Q: The target is gas vesicle protein F from a cyanobacterium, and the binder is a nanobody. The site's most distinctive residue is an arginine in an exposed loop, flanked by greasy neighbours. Here are the two chains, numbered sequentially along each.
Target sequence: MSSGLYLYGIFPDPIPETVTLQGLDSQLVYSQIIDGFTFLYSEAKQEKYLASRRNLISHEKVLEQAMHAGFRTLLPLRFGLVVKNWETVVTQLLQPYKAQLRELFQKLAGRREVSVKIFWDSKAELQAMMDSHQDLKQKRDQMEGKALSMEEVIHIGQLIESNLLSRKESIIQVFFDELKPLADEVIESDPMTEDMIYNAAFLIPWENESIFSQQVESIDHKFDERLRIRYNNFTAPYTFAQIS
Starting nanobody: QVQLVESGGGSVQAGGSLRLSCAASGYIFSVNFIGWFRQAPGKEREGVAALLTSSGSPYYADSVKGRFTVSLDNAKNTVYLQMNSLKPEDTALYYCAALVRPDYDALSAEDYDYWGQGTQVTVSA

The two are predicted to dock like this:
Amino acid sequence: MSSGLYLYGIFPDPIPETVTLQGLDSQLVYSQIIDGFTFLYSEAKQEKYLASRRNLISHEKVLEQAMHAGFRTLLPLRFGLVVKNWETVVTQLLQPYKAQLRELFQKLAGRREVSVKIFWDSKAELQAMMDSHQDLKQKRDQMEGKALSMEEVIHIGQLIESNLLSRKESIIQVFFDELKPLADEVIESDPMTEDMIYNAAFLIPWENESIFSQQVESIDHKFDERLRIRYNNFTAPYTFAQIS
Amino acid sequence: QVQLVESGGGSVQAGGSLRLSCAASGYIFSVNFIGWFRQAPGKEREGVAALLTSSGSPYYADSVKGRFTVSLDNAKNTVYLQMNSLKPEDTALYYCAALVRPDYDALSAEDYDYWGQGTQVTVSA
Repeated sequence: MSSGLYLYGIFPDPIPETVTLQGLDSQLVYSQIIDGFTFLYSEAKQEKYLASRRNLISHEKVLEQAMHAGFRTLLPLRFGLVVKNWETVVTQLLQPYKAQLRELFQKLAGRREVSVKIFWDSKAELQAMMDSHQDLKQKRDQMEGKALSMEEVIHIGQLIESNLLSRKESIIQVFFDELKPLADEVIESDPMTEDMIYNAAFLIPWENESIFSQQVESIDHKFDERLRIRYNNFTAPYTFAQIS
Repeated sequence: QVQLVESGGGSVQAGGSLRLSCAASGYIFSVNFIGWFRQAPGKEREGVAALLTSSGSPYYADSVKGRFTVSLDNAKNTVYLQMNSLKPEDTALYYCAALVRPDYDALSAEDYDYWGQGTQVTVSA
């Protein structure tokens, strides 16, 4: 027998047998209905799966295939989740969380998750700022030719950091103001690197994606293509499909 | 949403050891990676170690390989970072983070979705 059940996701709607889904190692993906919830799964061939690029993409594509087939409301399960049998699925994944799952699926119904990540070249932006501000350029040139006090070095660094932060905040505000009205919910994450300036997920009505996409393009043009925008308009709702 | 609480930070002399804890709560069956990141003053937040939640498979930055060990206690939903042979260069604010997408870059901060508040680690010469 197999090593158990490899689980992909939980859905509020039945998924017909006529929907053919292909998973890890090109395995067929089946559905099982329990207490009004549908689980997508394959027979697990291993207890543990390598998180290779191929395997991670294969896992993600199962959910995307289901969404393409019209099953757009779901809770994605983690990669490599192998459970011994359906009794364990019920006792560990379903029964303790039924109310939260129903509430989640009500929130997600008729909606989709889109994500926007915005990057700039922080080195190039710093250089452009230094080149365009004569007093900052003059201070930089003085530093190169002089021994400066610790206080002077700190002040110049603080001024540079403040100017870059202000520019980032201006860009962020434009994206938030233009995109927020299209969304039922927004989750913004802190940018973690100097080159990332905006990281947000939006929960939008399914039909609003084309307008959302147009607005992202419109905002991109406002910044003379100095930004790199990663817009993901078709994904499982990883950010918003969370229960407590 | 997934919540993460770090603990175990503190001060230690070079060559010493610390163990950081990251207690995770929420629906952990949807969390692919739990990772440790650090940020020193004036530097970018960088990946230190990460763990694939389904198998416990660890990932390490080159700068910490052989010195740091990441592990998972499934019963407590807690990920540990054992830091041995600490150097002054390891001084930083350490964050625990959760990645819910099935992305393949476990050490890239830009891919992580949920973050703890951070715990300070200070290594004196």
How does the nanobody meet that arginine, and how far can the answer be trusted?

A: The arginine is target Arg78. Poses and outcomes alike come from a structure prediction model; no assay stands behind them. In the starting pose, the backbones of binder Ile28 and Phe29 in CDR1 hydrogen-bond to Arg78, while Asn32 and, from CDR2, Thr53 lie against it. CDR2 also covers target Lys48, Ala51, Phe79 and Gly80. CDR3 reaches across to Arg53, Leu56, Glu60, Glu113, Lys117 and Tyr238. This design is the first baseline.

Q: Round one makes two swaps in CDR3, p.Pro102Asp/p.Asp103Trp. What happens?

A: Predicted binding is sharply reduced, and the baseline stays. Pro102 sits against target Glu60 and Tyr238; Asp102 instead brings a negative charge close to Glu60. Trp103 gains contact with Leu56, which Asp103 only grazes, but neighbouring Tyr104 loses Arg53. Repulsion between the two acids is a likely contributor, though the swaps aren't tested separately.

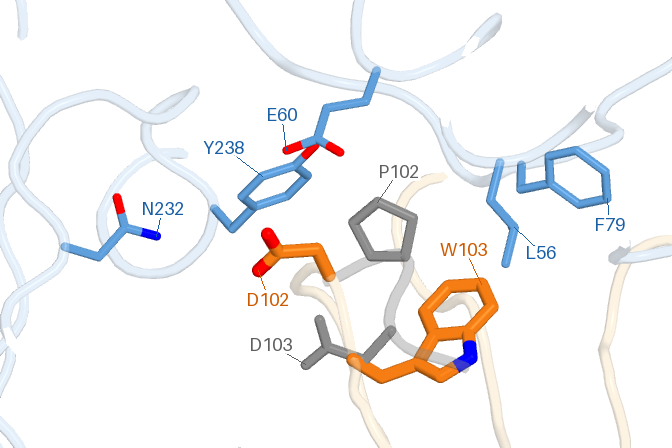
Binder p.Pro102Asp/p.Asp103Trp near target Leu56, Glu60 and Tyr238, with old side chains in gray, new ones in orange and the target's residues in blue. Throughout, dashed lines are the polar contacts of just the one model drawn; the text counts only contacts that most of the models share.

Q: Next is CDR1, with p.Ile28Leu alone. Does moving one branch of a greasy side chain matter?

A: The predicted effect is positive, so Leu28 is carried forward into a new baseline. The listed contact is the same before and after: the residue's backbone hydrogen-bonds to target Arg78. The contacts therefore don't explain the gain.

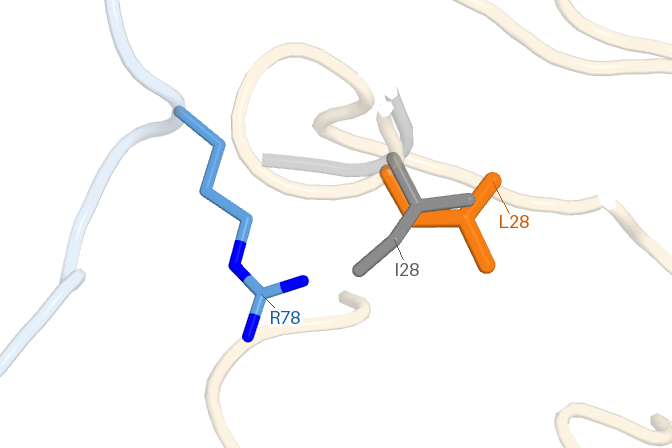
Binder p.Ile28Leu beside target Arg78.

Q: Two positions along CDR1, p.Ser30Ala removes a hydroxyl. What does the model say?

A: The swap is predicted to be harmless but no improvement, so the baseline keeps Ser30. Serine only lightly touches target Leu75, Pro76 and Arg78, and alanine touches Pro76, Leu77 and Arg78 just as lightly. With so little contact at stake, a neutral result is plausible.

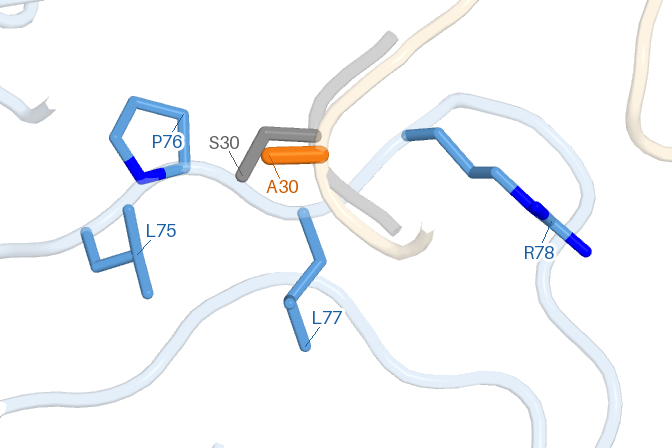
Binder p.Ser30Ala near target Leu75, Pro76, Leu77 and Arg78.

Q: In CDR2, p.Ser55Asp places an acid near target Lys48. How does that fare?

A: Predicted affinity falls, and Ser55 stays. Both serine and aspartate rest against Lys48, and no salt bridge appears with the acid. Opposite charges might have been expected to help; the contacts don't show why they don't.

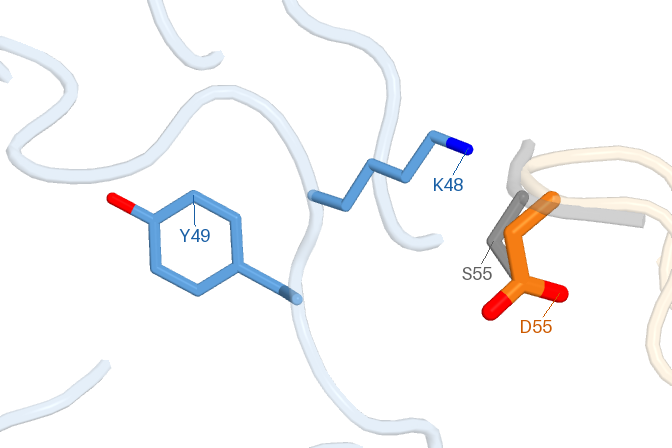
Binder p.Ser55Asp near target Lys48 and Tyr49.

Q: Round five pairs CDR1 with CDR2: p.Ser30Pro/p.Ser54Lys. What is the verdict?

A: By the model, this version is much less likely to bind, and the baseline holds. In the baseline, the Ser54 side chain hydrogen-bonds to the backbone of target Phe79 and the residue touches Gly80, while Ser30 makes only light contact. For the double swap the model settles on no trustworthy pose, so there are no new contacts to read and neither change can be singled out.

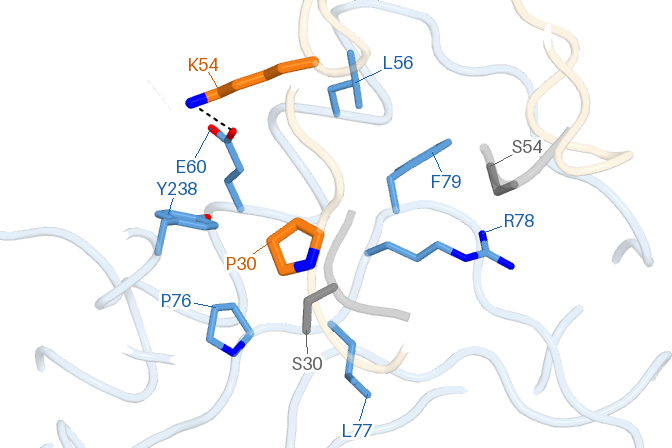
Binder p.Ser30Pro/p.Ser54Lys, drawn with target residues including Pro76, Arg78 and Phe79.

Q: Now p.Ser55Glu/p.Tyr104Ile, one swap in CDR2 and one in CDR3. Better or worse?

A: Worse: predicted binding is reduced and neither swap is kept. Glu55 still rests against target Lys48, as serine does. Tyr104 touches Arg53, Leu56 and Ile57, whereas Ile104 keeps only Arg53. The smaller, non-aromatic side chain probably covers less of the target, but the acid at 55 may also contribute.

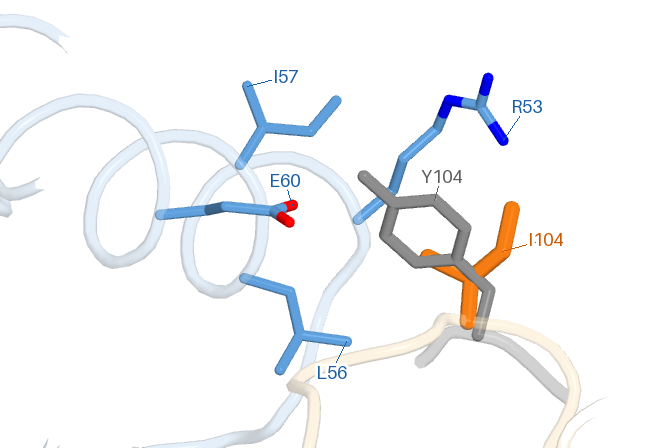
Binder p.Tyr104Ile near target Arg53, Leu56 and Ile57.

Q: Back in CDR1, p.Phe29Trp enlarges an aromatic ring. Is there room?

A: Predicted binding is essentially unchanged, so Phe29 remains in the baseline. Tryptophan keeps the backbone pairing with target Arg78 and the contacts with Leu81, Gln92 and Leu93, and adds Tyr97 and Ile243. Meanwhile binder Tyr27 loses Leu75 and its hydrogen bond to the Leu93 backbone, and Gln1 loses its backbone bond to Ile243. Gains and losses may roughly cancel.

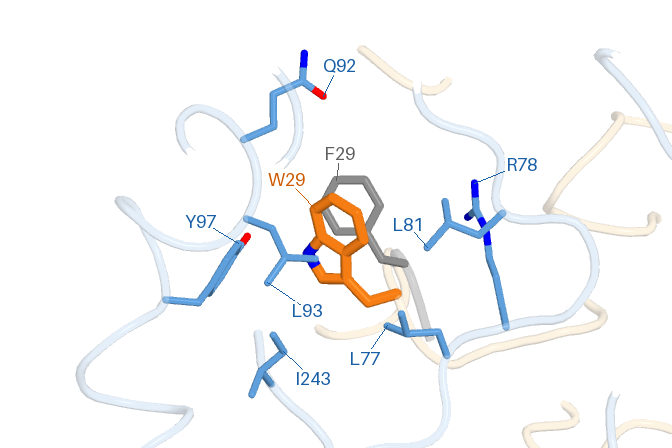
Binder p.Phe29Trp among target Arg78, Leu81, Gln92, Leu93, Tyr97 and Ile243.

Q: The next swap, p.Ser54Thr, adds a methyl group in CDR2. What follows?

A: No real change is predicted, and Ser54 stays. Threonine retains the side-chain hydrogen bond to the backbone of target Phe79 and the contact with Gly80, and also meets Arg78 and Leu81. Keeping the hydroxyl probably makes the exchange tolerable. Tyr27 and Gln1 again lose the bonds they lose with Trp29, while Phe29 gains contacts with Leu75, Leu77 and Tyr97.

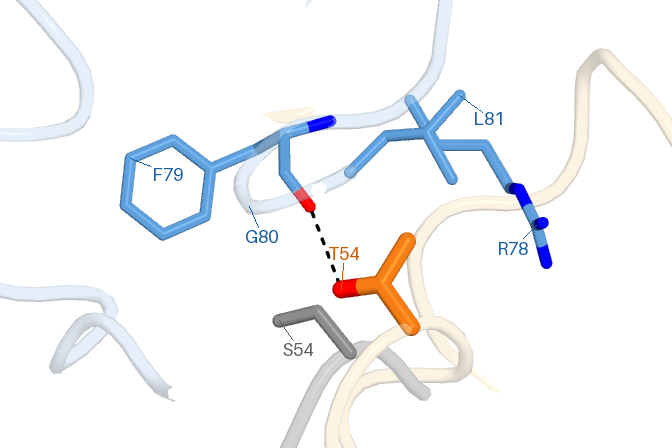
Binder p.Ser54Thr beside target Arg78, Phe79, Gly80 and Leu81.

Q: Round nine combines p.Phe29Tyr/p.Ser54Gly. How does the pair do?

A: The predicted effect is negative, and the baseline stands. Tyr29 preserves every listed contact of Phe29. Gly54 has no side chain to bond with the target's Phe79 backbone and only grazes Arg78, Phe79 and Gly80. That lost bond is a reasonable suspect, but the pairing leaves it unproven.

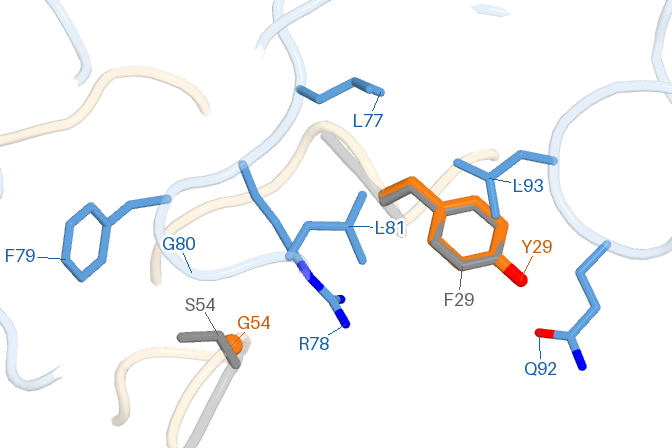
Binder p.Phe29Tyr/p.Ser54Gly near target Arg78, Phe79, Gly80 and Leu93.

Q: And p.Leu28Phe/p.Ser54Ala?

A: This pair is predicted to be harmful, so Leu28 and Ser54 both stay. Phe28 keeps the backbone hydrogen bond to target Arg78. Ala54 still touches Gly80 but, lacking a hydroxyl, loses the bond to the Phe79 backbone. Farther away, the salt bridge between binder Arg101 and target Glu113 also disappears. Any of these differences could matter, and the round doesn't separate them.

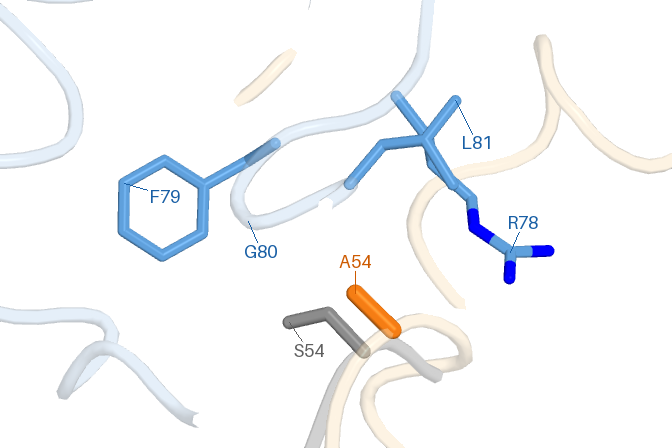
Binder p.Ser54Ala near target Arg78, Phe79, Gly80 and Leu81.

Q: Round eleven changes neighbours in CDR2, p.Thr53Asp/p.Ser54Tyr. What does the model predict?

A: A large drop in binding; the baseline is untouched. Thr53 leans on target Arg78, but Asp53 contacts Phe79 instead. Tyr54 moves onto Arg78, giving up Gly80 and the hydrogen bond to the Phe79 backbone. A bulky ring may fit poorly where a small serine sat, although the aspartate could share the blame.

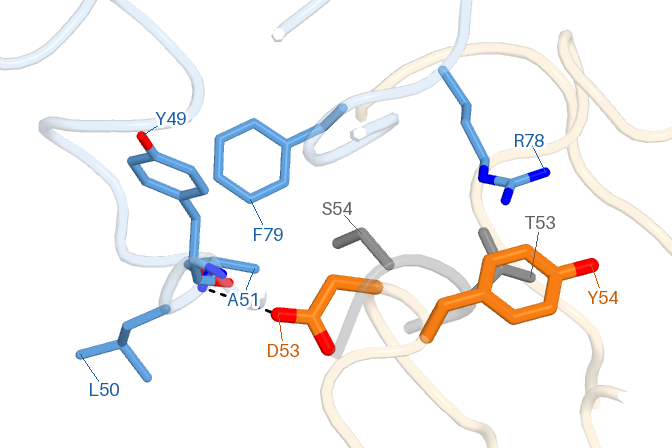
Binder p.Thr53Asp/p.Ser54Tyr near target Ala51, Arg78 and Phe79, with the old binder laid onto the new pose.

Q: Then p.Leu52Ile/p.Ser54Pro, again within CDR2?

A: Predicted affinity falls steeply, and neither swap is adopted. Ile52 holds the same target contacts as Leu52, Ala51 and Phe79. Pro54 touches Arg78 but loses Gly80 and the bond to the Phe79 backbone. Proline has no hydroxyl to make that bond, which may be part of the cost; the isoleucine isn't cleared, since it is never tried alone.

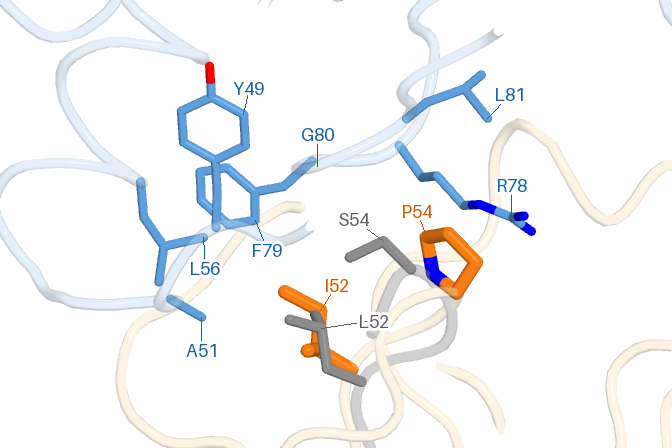
Binder p.Leu52Ile/p.Ser54Pro near target Ala51, Arg78, Phe79 and Gly80.

Q: Round thirteen is p.Leu28Ile/p.Leu52Tyr, which returns position 28 to its starting residue. The result?

A: The design is far less likely to bind, by the model, and the baseline keeps both leucines. Ile28 only grazes target Arg78, without the backbone hydrogen bond. Tyr52 keeps Ala51 but trades Phe79 for Leu56. Nearby, Ser54 loses its bond to the Phe79 backbone and Ser55 its contact with Lys48. The larger, more polar tyrosine may disturb this patch, but the reversal at 28 is mixed in.

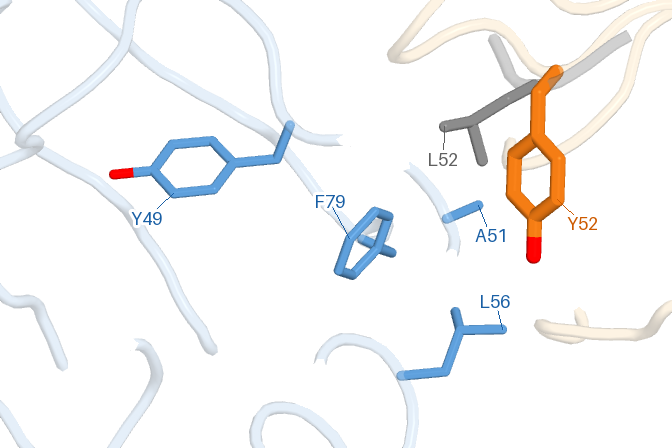
Binder p.Leu52Tyr near target Ala51, Leu56 and Phe79.

Q: In CDR3, p.Asp103Ser/p.Glu110Asp removes one acid and shortens another. Where does that leave the design?

A: Predicted binding is improved, and both swaps enter the baseline. Ser103 grazes target Leu56 much as Asp103 does. Glu110 has a backbone hydrogen bond to Lys117, a salt bridge with Arg230 and contact with Met196. Asp110 gives up the first two, but its side chain bonds to the backbones of Met192 and Thr193, and its own backbone bonds to Asn199. The shorter acid may suit this loop better, though the serine's share is unknown.

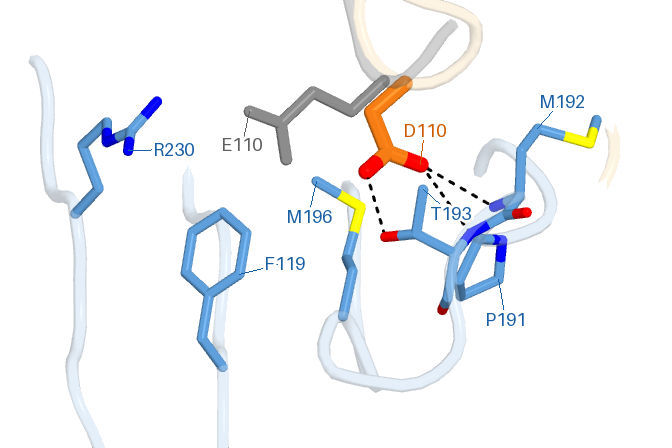
Binder p.Glu110Asp near target Met192, Thr193, Met196 and Arg230.

Q: Which design is best overall, and what has changed since the start?

A: It is the current baseline, carrying p.Ile28Leu/p.Asp103Ser/p.Glu110Asp, with predicted binding much improved over the starting nanobody.
Final nanobody: QVQLVESGGGSVQAGGSLRLSCAASGYLFSVNFIGWFRQAPGKEREGVAALLTSSGSPYYADSVKGRFTVSLDNAKNTVYLQMNSLKPEDTALYYCAALVRPSYDALSADDYDYWGQGTQVTVSA

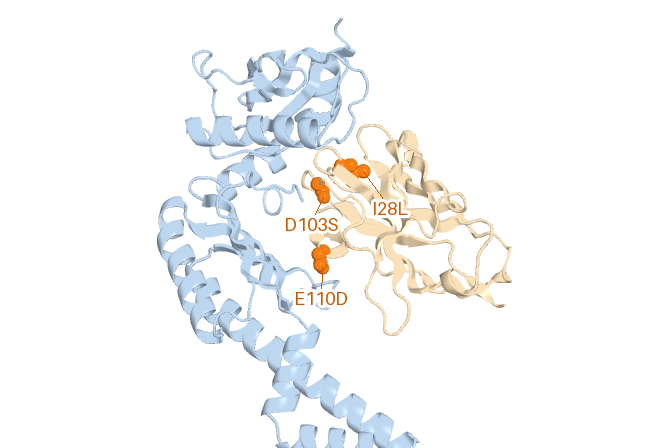
The whole final complex, with the target in pale blue, the binder in pale orange and the side chains that differ from the start as orange spheres.

Q: What, then, does this target want from a binder?

A: Around target Arg78, the predictions favor leucine over isoleucine at binder position 28 and a large aromatic at 29, where phenylalanine and tryptophan come out level; tyrosine is tried there only alongside Gly54. Position 30 tolerates losing its hydroxyl.

In CDR2, they favor a small hydroxyl residue at 54, serine or threonine, to reach the Phe79 backbone. Every other residue tried there accompanies a loss, always with a second swap. Leucine at 52 fills the patch by Ala51 and Phe79, and tyrosine there looks risky. An acid at 55 is best avoided despite Lys48: aspartate alone lowers the prediction.

In CDR3, Tyr104 covers Arg53 and Leu56, Pro102 sits by Glu60, where added negative charge is a poor bet, and Asp111 pairs with Lys117. Aspartate at 110 suits the Met192 and Thr193 loop, with the caveat that it arrives together with Ser103.